A tyrosine in a loop beside a run of strands is the most distinctive residue of this site on small ribosomal subunit protein bS16 from Thioalkalivibrio sulfidiphilus. Every structure and binding effect here is computed, and none is measured.

The target sequence is: MVTIRLARGGAKKAPFYHIVVTDSRSPRDSGYIEQLGYFNPVARGQEVRLHMNQERIEHWVSKGAQTSERVGKLLADFRKQNQA

The starting design, a helical minibinder of 68 residues, is: SRAALYRQYARPALAMLRLSVRENGPLSERSIRKVRTNFRNIFSDTRPDEALLRRAFDDAVREVLREQ

Modelled complex:
Amino acid sequence: MVTIRLARGGAKKAPFYHIVVTDSRSPRDSGYIEQLGYFNPVARGQEVRLHMNQERIEHWVSKGAQTSERVGKLLADFRKQNQA
Amino acid sequence: SRAALYRQYARPALAMLRLSVRENGPLSERSIRKVRTNFRNIFSDTRPDEALLRRAFDDAVREVLREQ
């Protein structure tokens, strides 16, 4: 099953998340197929908090990929940002 | 400012390369190419400053290589 999910990175006190495509059927493979964006929950000032390539996300969704609940919410938030 | 823009590119570049090392092992020419493509793609719809984007990524590669 192909899934779009968050992968934790960053430091313990400075979390940073990658938005990645993974395939749960082959966990020994590289751990992700493609990195689609990032989410920085502690972004300050002019730092970008959330960015993703919607075209690449829609590509994977059209091929049957599922989004995690957290990614689904982030995608909705990102679309709202881009309407402004 | 170009300094602020550089940092906006450099931070995700470093993070993406470090994720690759964690998941795929030490950087190789192949893994760097894969991450570079992913990195460019996440900004492709924003009309980025291409020269600055490339510089930030190349700097990040050098930094991560020094960590190995």

The binder's first two helices meet the target. Each mutant is built on the parent sequence, meaning the best design so far, and replaces it only if predicted to bind better.

Following Ala15His and Asp45Gln, the binder is predicted to bind far more strongly. His15 in helix 1 rests against target Phe16, as alanine does. In helix 2, Asp45 only grazes the target, whereas Gln45 hydrogen-bonds to its Glu55. A neutral amide plausibly suits that acidic neighbour better, though either substitution could carry the gain. Both are kept.

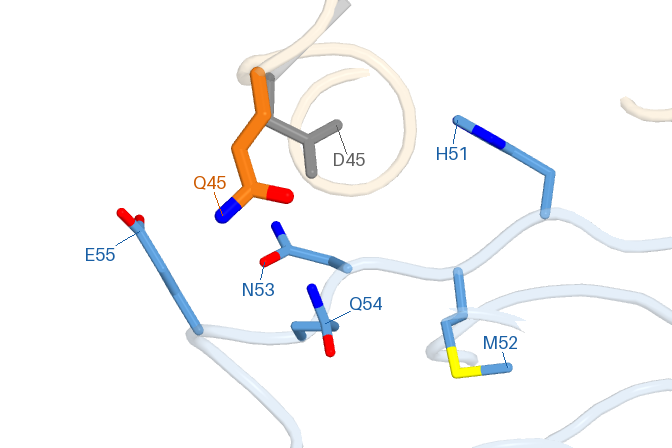
Asp45Gln, with the old side chain gray, the new one orange, and target residues His51 to Glu55 blue. The close-ups each come from a single predicted structure, whose polar contacts are dashed; the text goes by what most predictions agree on, which may be fewer bonds.

Binding-wise, the Leu19Trp, Asn24Gly mutant is predicted to be improved. Trp19 in helix 1 keeps leucine's contacts with target His18, Tyr32 and Gln35 and reaches Ala7 and Val20 on the strands. Covering this nonpolar surface may outweigh the contact with target Ser30 that Gly24 gives up. Both substitutions carry forward.

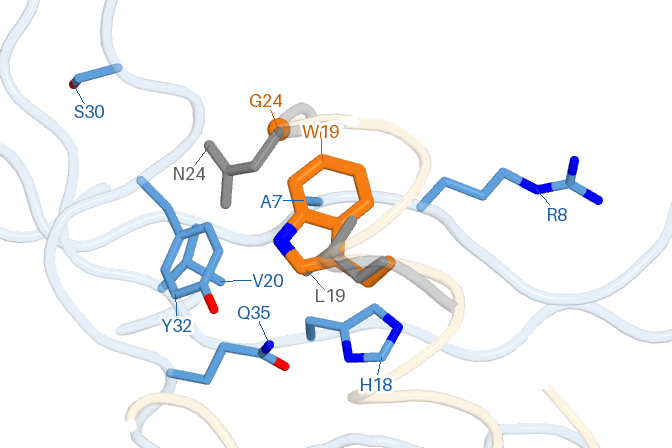
Leu19Trp and Asn24Gly with target Ala7, His18, Val20, Ser30 and Tyr32.

Once Met16Asn, Arg22Glu and Phe43Val are made, the binder is expected to grip far more loosely than the parent sequence. In the parent, Met16 meets target Gln35, Arg22 lies near target Arg8, and Phe43 leans on target His51. The mutant cannot be placed reliably, so lost hydrophobic bulk is only a possible cause.

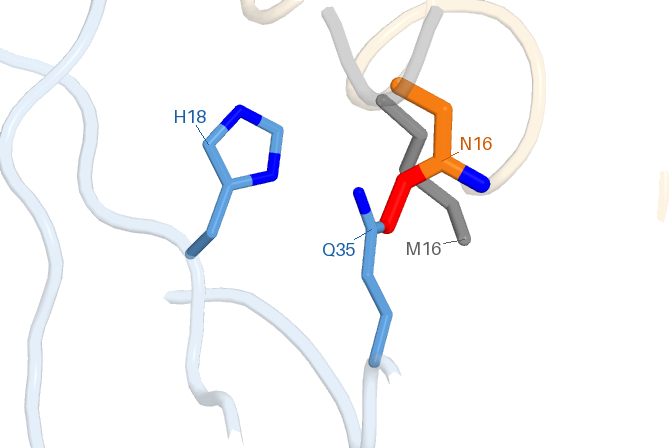
Met16Asn with target His18 and Gln35.

As I read the prediction, Pro12Ala with Glu50Ile is a large loss for binding. The parent's Pro12 sits against target Tyr38, while its Glu50, in helix 3, has no lasting partner on the target. No dependable pose emerges to separate an interface effect from a folding effect.

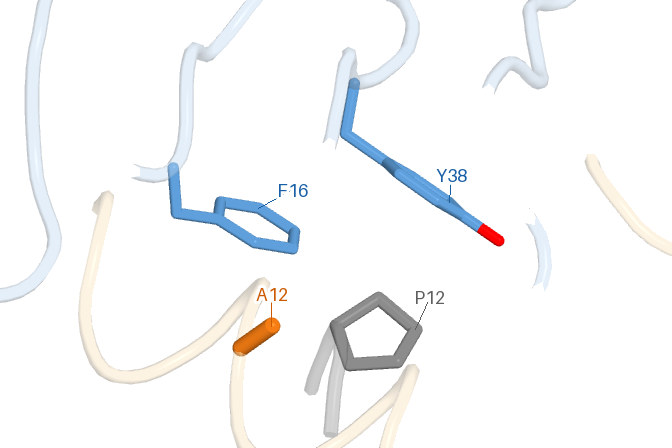
Pro12Ala, laid onto the earlier design's pose, with target Phe16 and Tyr38.

Following Met16Glu and Ser20Ala, modelled binding is far weaker. The parent's Met16 contacts target Gln35, and its Ser20 skims target Tyr32. Burying a charge in place of methionine could be costly, but the mutant's placement is too uncertain to tell.

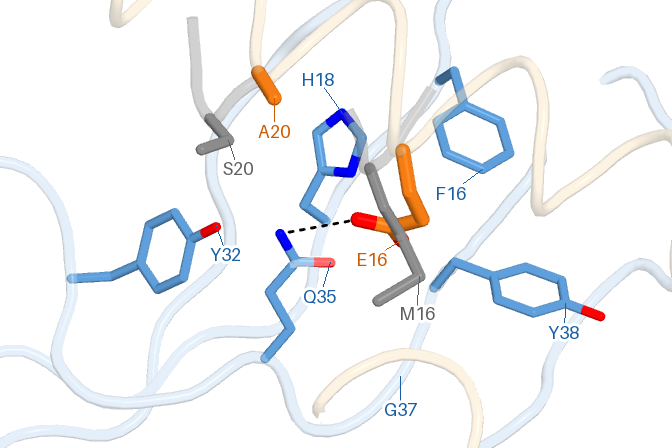
Met16Glu and Ser20Ala with target His18, Tyr32 and Gln35.

Binding-wise, the Ala4Thr, Gln8Asp mutant is predicted to be impaired. Binder position 4 only brushes target Gln46 either way. Asp8 still touches target Val48 but lacks glutamine's hydrogen bond to the target's Gln46 backbone, probably because aspartate is shorter and has no side-chain donor.

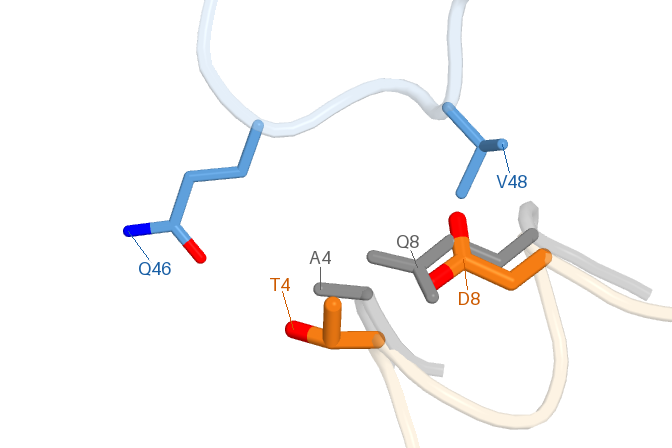
Gln8Asp and Ala4Thr with target Gln46 and Val48.

Once Lys34Leu and Asn41Tyr are made in helix 2, the computed grip is far looser. In the parent, Lys34 hydrogen-bonds to the backbone of target Tyr32, and the Asn41 backbone bonds to target Asn53. Leucine cannot replace lysine's donor and tyrosine may crowd the site, though no trustworthy pose supports either explanation.

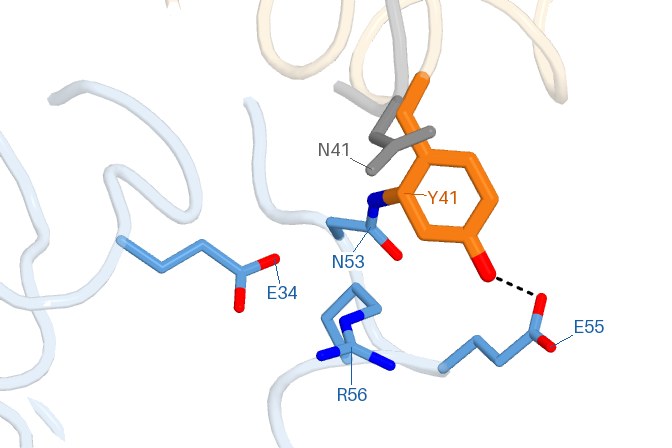
Asn41Tyr with target Glu34, Asn53, Glu55 and Arg56.

The way I see it, Pro12Ile, Glu23Arg and Asn38Asp together are a predicted gain for binding. Ile12 touches target Phe16 as well as Tyr38. Arg23, unlike the nearly idle glutamate, hydrogen-bonds to the target's Ser30 backbone and lies against its Tyr32. Binder Asp38 trades a bond to the target's Gln35 backbone for one to Tyr32. Closer engagement of this loop may offset binder Met16 leaving target Gln35, but no substitution is isolated. All three join the parent sequence.

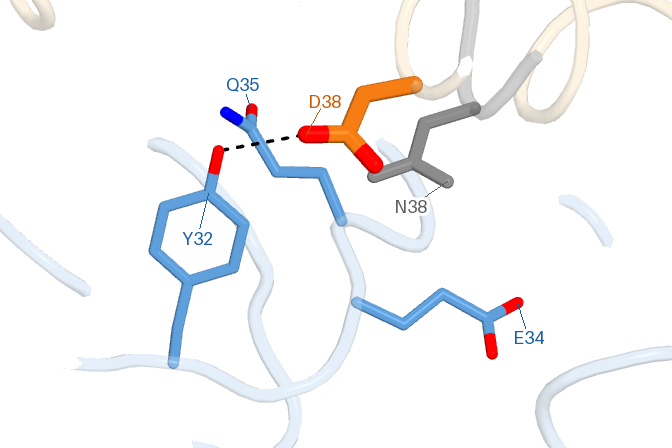
Asn38Asp with target Tyr32, Glu34 and Gln35.

Following Ile12Ala, Thr37Asp and Ser44Ala, the binder is predicted to bind about as strongly as before. Ala12 keeps target Tyr38 but loses Phe16, Ala44 loses serine's hydrogen bond to target Asn53, and binder position 37 stays off the interface. These contacts seem dispensable, unless a new bond from binder Asp38 to target Gln35 compensates. The parent stands.

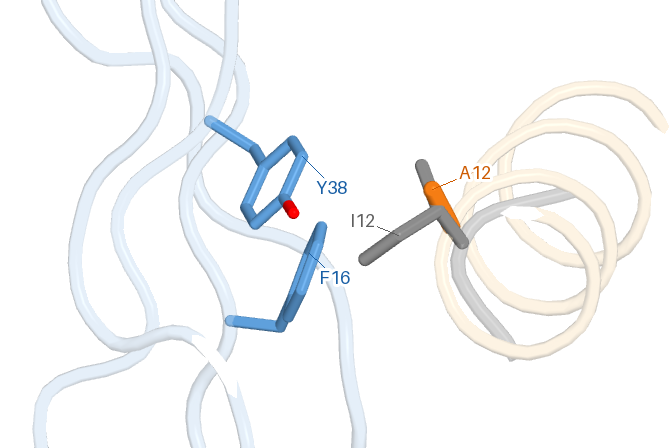
Ile12Ala with target Phe16 and Tyr38.

Binding-wise, the Ile12Phe, Gln45Leu mutant is modelled as severely impaired. Phe12 touches the same target rings as isoleucine. Leu45 still lies against target Asn53 and Glu55 but cannot make glutamine's hydrogen bonds to the target backbone at Gln54 and Glu55. That loss is a plausible cause, though phenylalanine's bulk may contribute.

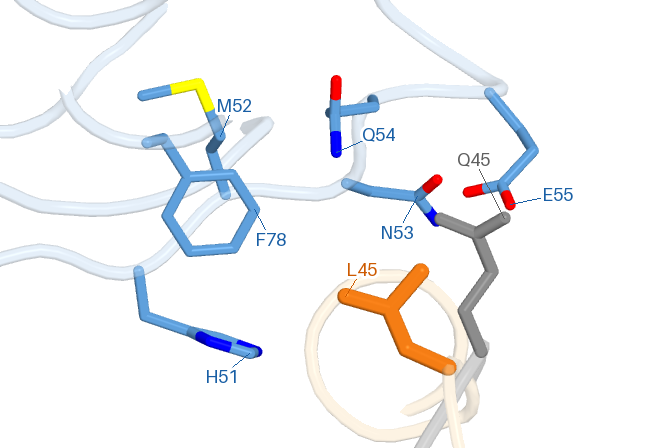
Gln45Leu with target Asn53, Gln54 and Glu55.

Once Trp19Asp and Arg23Met are made, the binder is expected to hold far more loosely. A small acid replaces the ring covering target Ala7, His18 and Val20, and methionine lacks arginine's donors for the target's Ser30 backbone. Either could matter, and the mutant has no reliable bound arrangement.

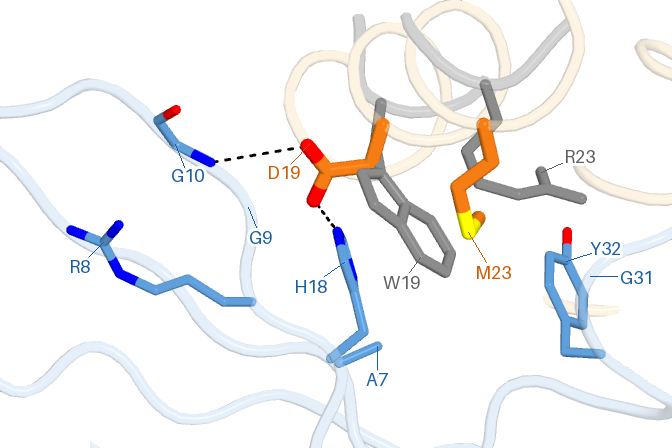
Trp19Asp and Arg23Met with target Ala7, His18 and Tyr32.

I read Arg11Phe with Met16His as a large predicted loss. Phe11 in helix 1 exchanges a salt bridge to target Glu47 for contact with target Phe16. Binder His16 keeps target His18 and adds Gln35 and Tyr38, but binder Arg23 and Asp38 now lie near like charges, target Arg5 and Glu34. Extra packing apparently fails to repay poorer electrostatics.

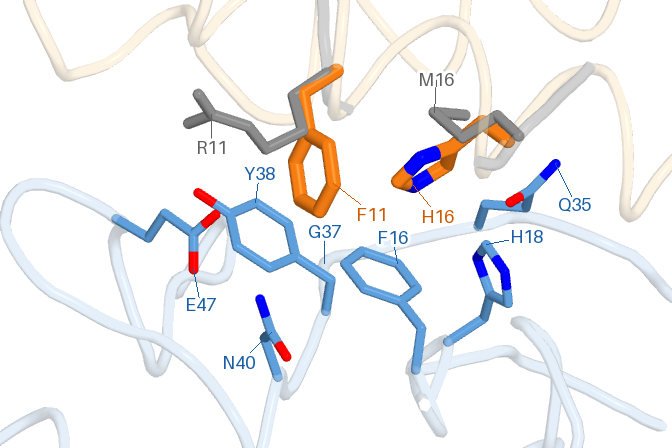
Met16His and Arg11Phe with target Phe16, His18, Gln35, Tyr38 and Glu47.

Following Arg23His and Ser44His, computed binding is far weaker. The hydrogen bonds to the target's Ser30 backbone and Asn53 disappear, and both histidines scarcely reach the target. Since the Ser44Ala mutant tolerates losing the Asn53 bond, suspicion falls on arginine's lost reach or on histidine's bulk at binder position 44.

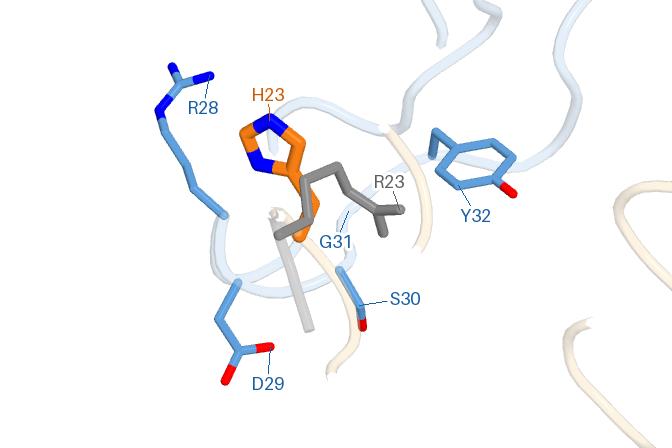
Arg23His with target residues Arg28 to Tyr32.

Binding-wise, the His15Trp, Arg22Asn mutant is predicted to be greatly impaired. Trp15 meets target Phe16 just as histidine does. The parent's Arg22 lies along target Gly9 and hydrogen-bonds to the flanking Arg8 and Gly10 backbone, while Asn22 makes no stable contact, probably because it is too short.

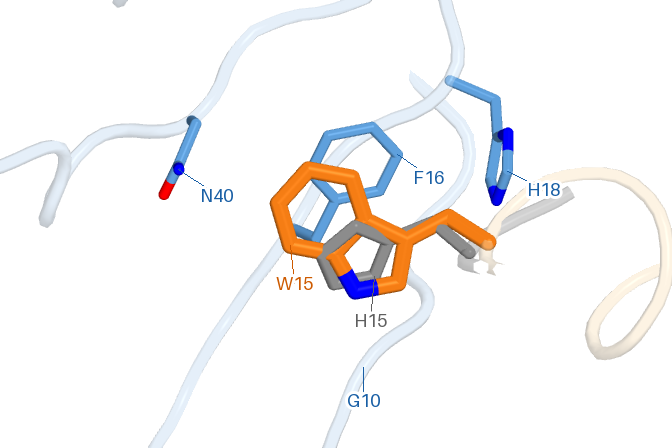
His15Trp with target Gly10, Phe16, His18 and Asn40.

Once Met16His, Trp19Tyr and Lys34Phe are made, the modelled grip is far looser. In the parent sequence, Met16 rests on target His18, Trp19 spans the target's strands and Tyr32, and Lys34 hydrogen-bonds to the backbone of target Ile33. Tyrosine offers a smaller ring and phenylalanine no donor, but without a credible pose these explanations remain guesses.

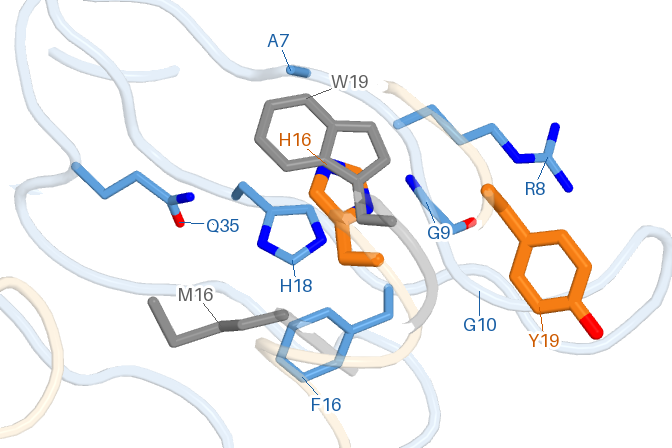
Trp19Tyr and Met16His, laid onto the earlier design's pose, with target Ala7, Phe16, His18 and Gln35.

The way I see it, Ile12Glu, His15Leu and Arg22Asp are a large predicted loss for binding. The binder shifts, and Glu12 leaves target Phe16 and Tyr38 to hydrogen-bond with target His18 and the Gly10 backbone. Binder Leu15 and Asp22 disengage. A charge may suit the aromatic patch poorly, although the shift obscures individual effects.

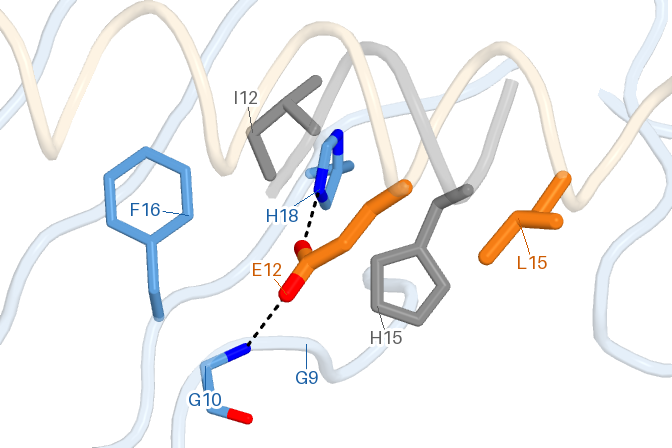
Ile12Glu and His15Leu, with the old binder laid onto the new pose, beside target Gly9, Gly10, Phe16 and His18.

Following Arg22Val and Ile42Gln, the binder is expected to bind far more weakly. Val22 loses arginine's hold on the target from Arg8 to Gly10. In helix 2, Gln42 keeps its backbone hydrogen bond to target His51 but gives up isoleucine's packing along the target strand from Gln35 to Tyr38. A polar amide probably fits that surface less well, though either loss could account for the result.

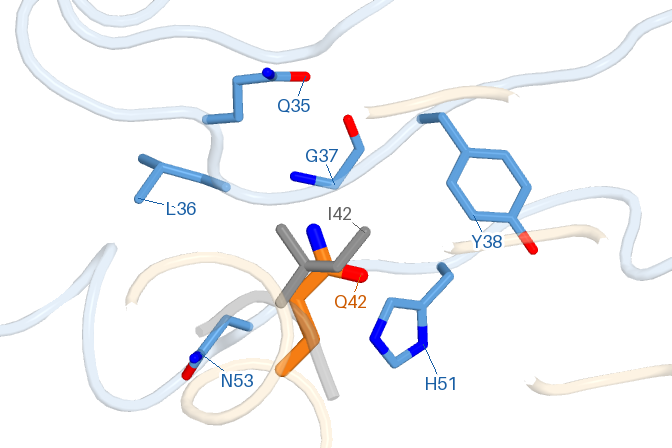
Ile42Gln with target residues Gln35 to Tyr38, His51 and Asn53.

Binding-wise, the Ala4Asn, Asn41Thr mutant is predicted to be essentially unchanged. Asn4 gains a hydrogen bond to target Gln46. Binder Thr41 keeps its backbone bond to target Asn53 but drops asparagine's bonds to target Glu34 and the Gln35 backbone. The gain and losses may cancel, or each may matter little. Neither substitution is kept.

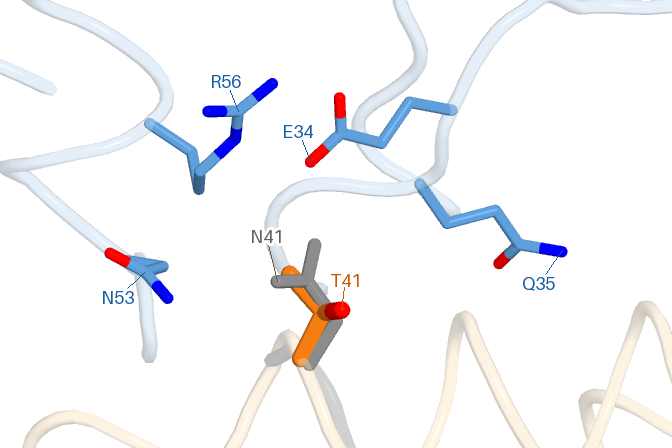
Asn41Thr with target Glu34, Gln35, Asn53 and Arg56.

The best design overall carries Pro12Ile, Ala15His, Leu19Trp, Glu23Arg, Asn24Gly, Asn38Asp and Asp45Gln. It is predicted to bind far better than the starting design, and its interface is modelled with confidence.

Its sequence is: SRAALYRQYARIALHMLRWSVRRGGPLSERSIRKVRTDFRNIFSQTRPDEALLRRAFDDAVREVLREQ

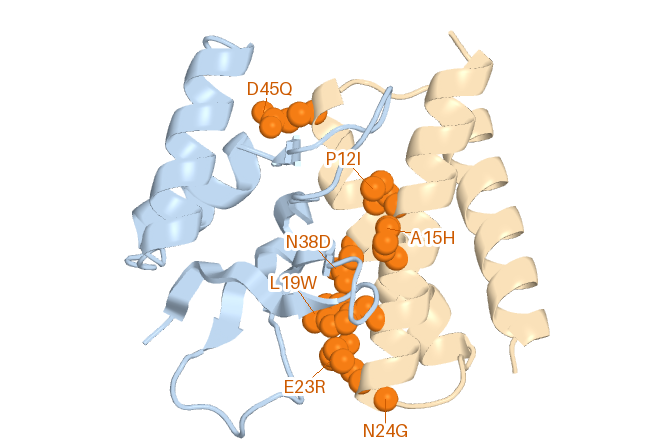
The whole final complex, with the target pale blue, the binder pale orange, and the side chains that differ from the start as orange spheres.

The predictions favor a binder with nonpolar side chains over the target's strands and long hydrogen-bond donors around them, although every mutant combines substitutions, so each positional preference is an inference. At the centre, they favor tryptophan at binder position 19 over target Ala7, His18 and Val20, isoleucine at binder position 42 along target Gln35 to Tyr38, and keeping the binder's Met16 and Phe43. Target Phe16 and Tyr38 suit a modest nonpolar residue at binder position 12, with the binder's His15 alongside.

Around the rim, the favored donors are binder Arg22 for the target backbone at Arg8 and Gly10, binder Arg23 for target Ser30, and binder Gln45 for target Gln54 and Glu55. Binder Lys34 and Asp38 help enclose target Tyr32, while binder Gln8 and Arg11 pair with target Tyr38 and Glu47. Binder positions 4, 37, 41 and 44 appear to accept some small replacements. The predictions argue against shortening the arginines, swapping rim donors for hydrophobic side chains, adding rings at binder positions 41 or 44, and placing acids at binder positions 8, 12, 16, 19 or 22.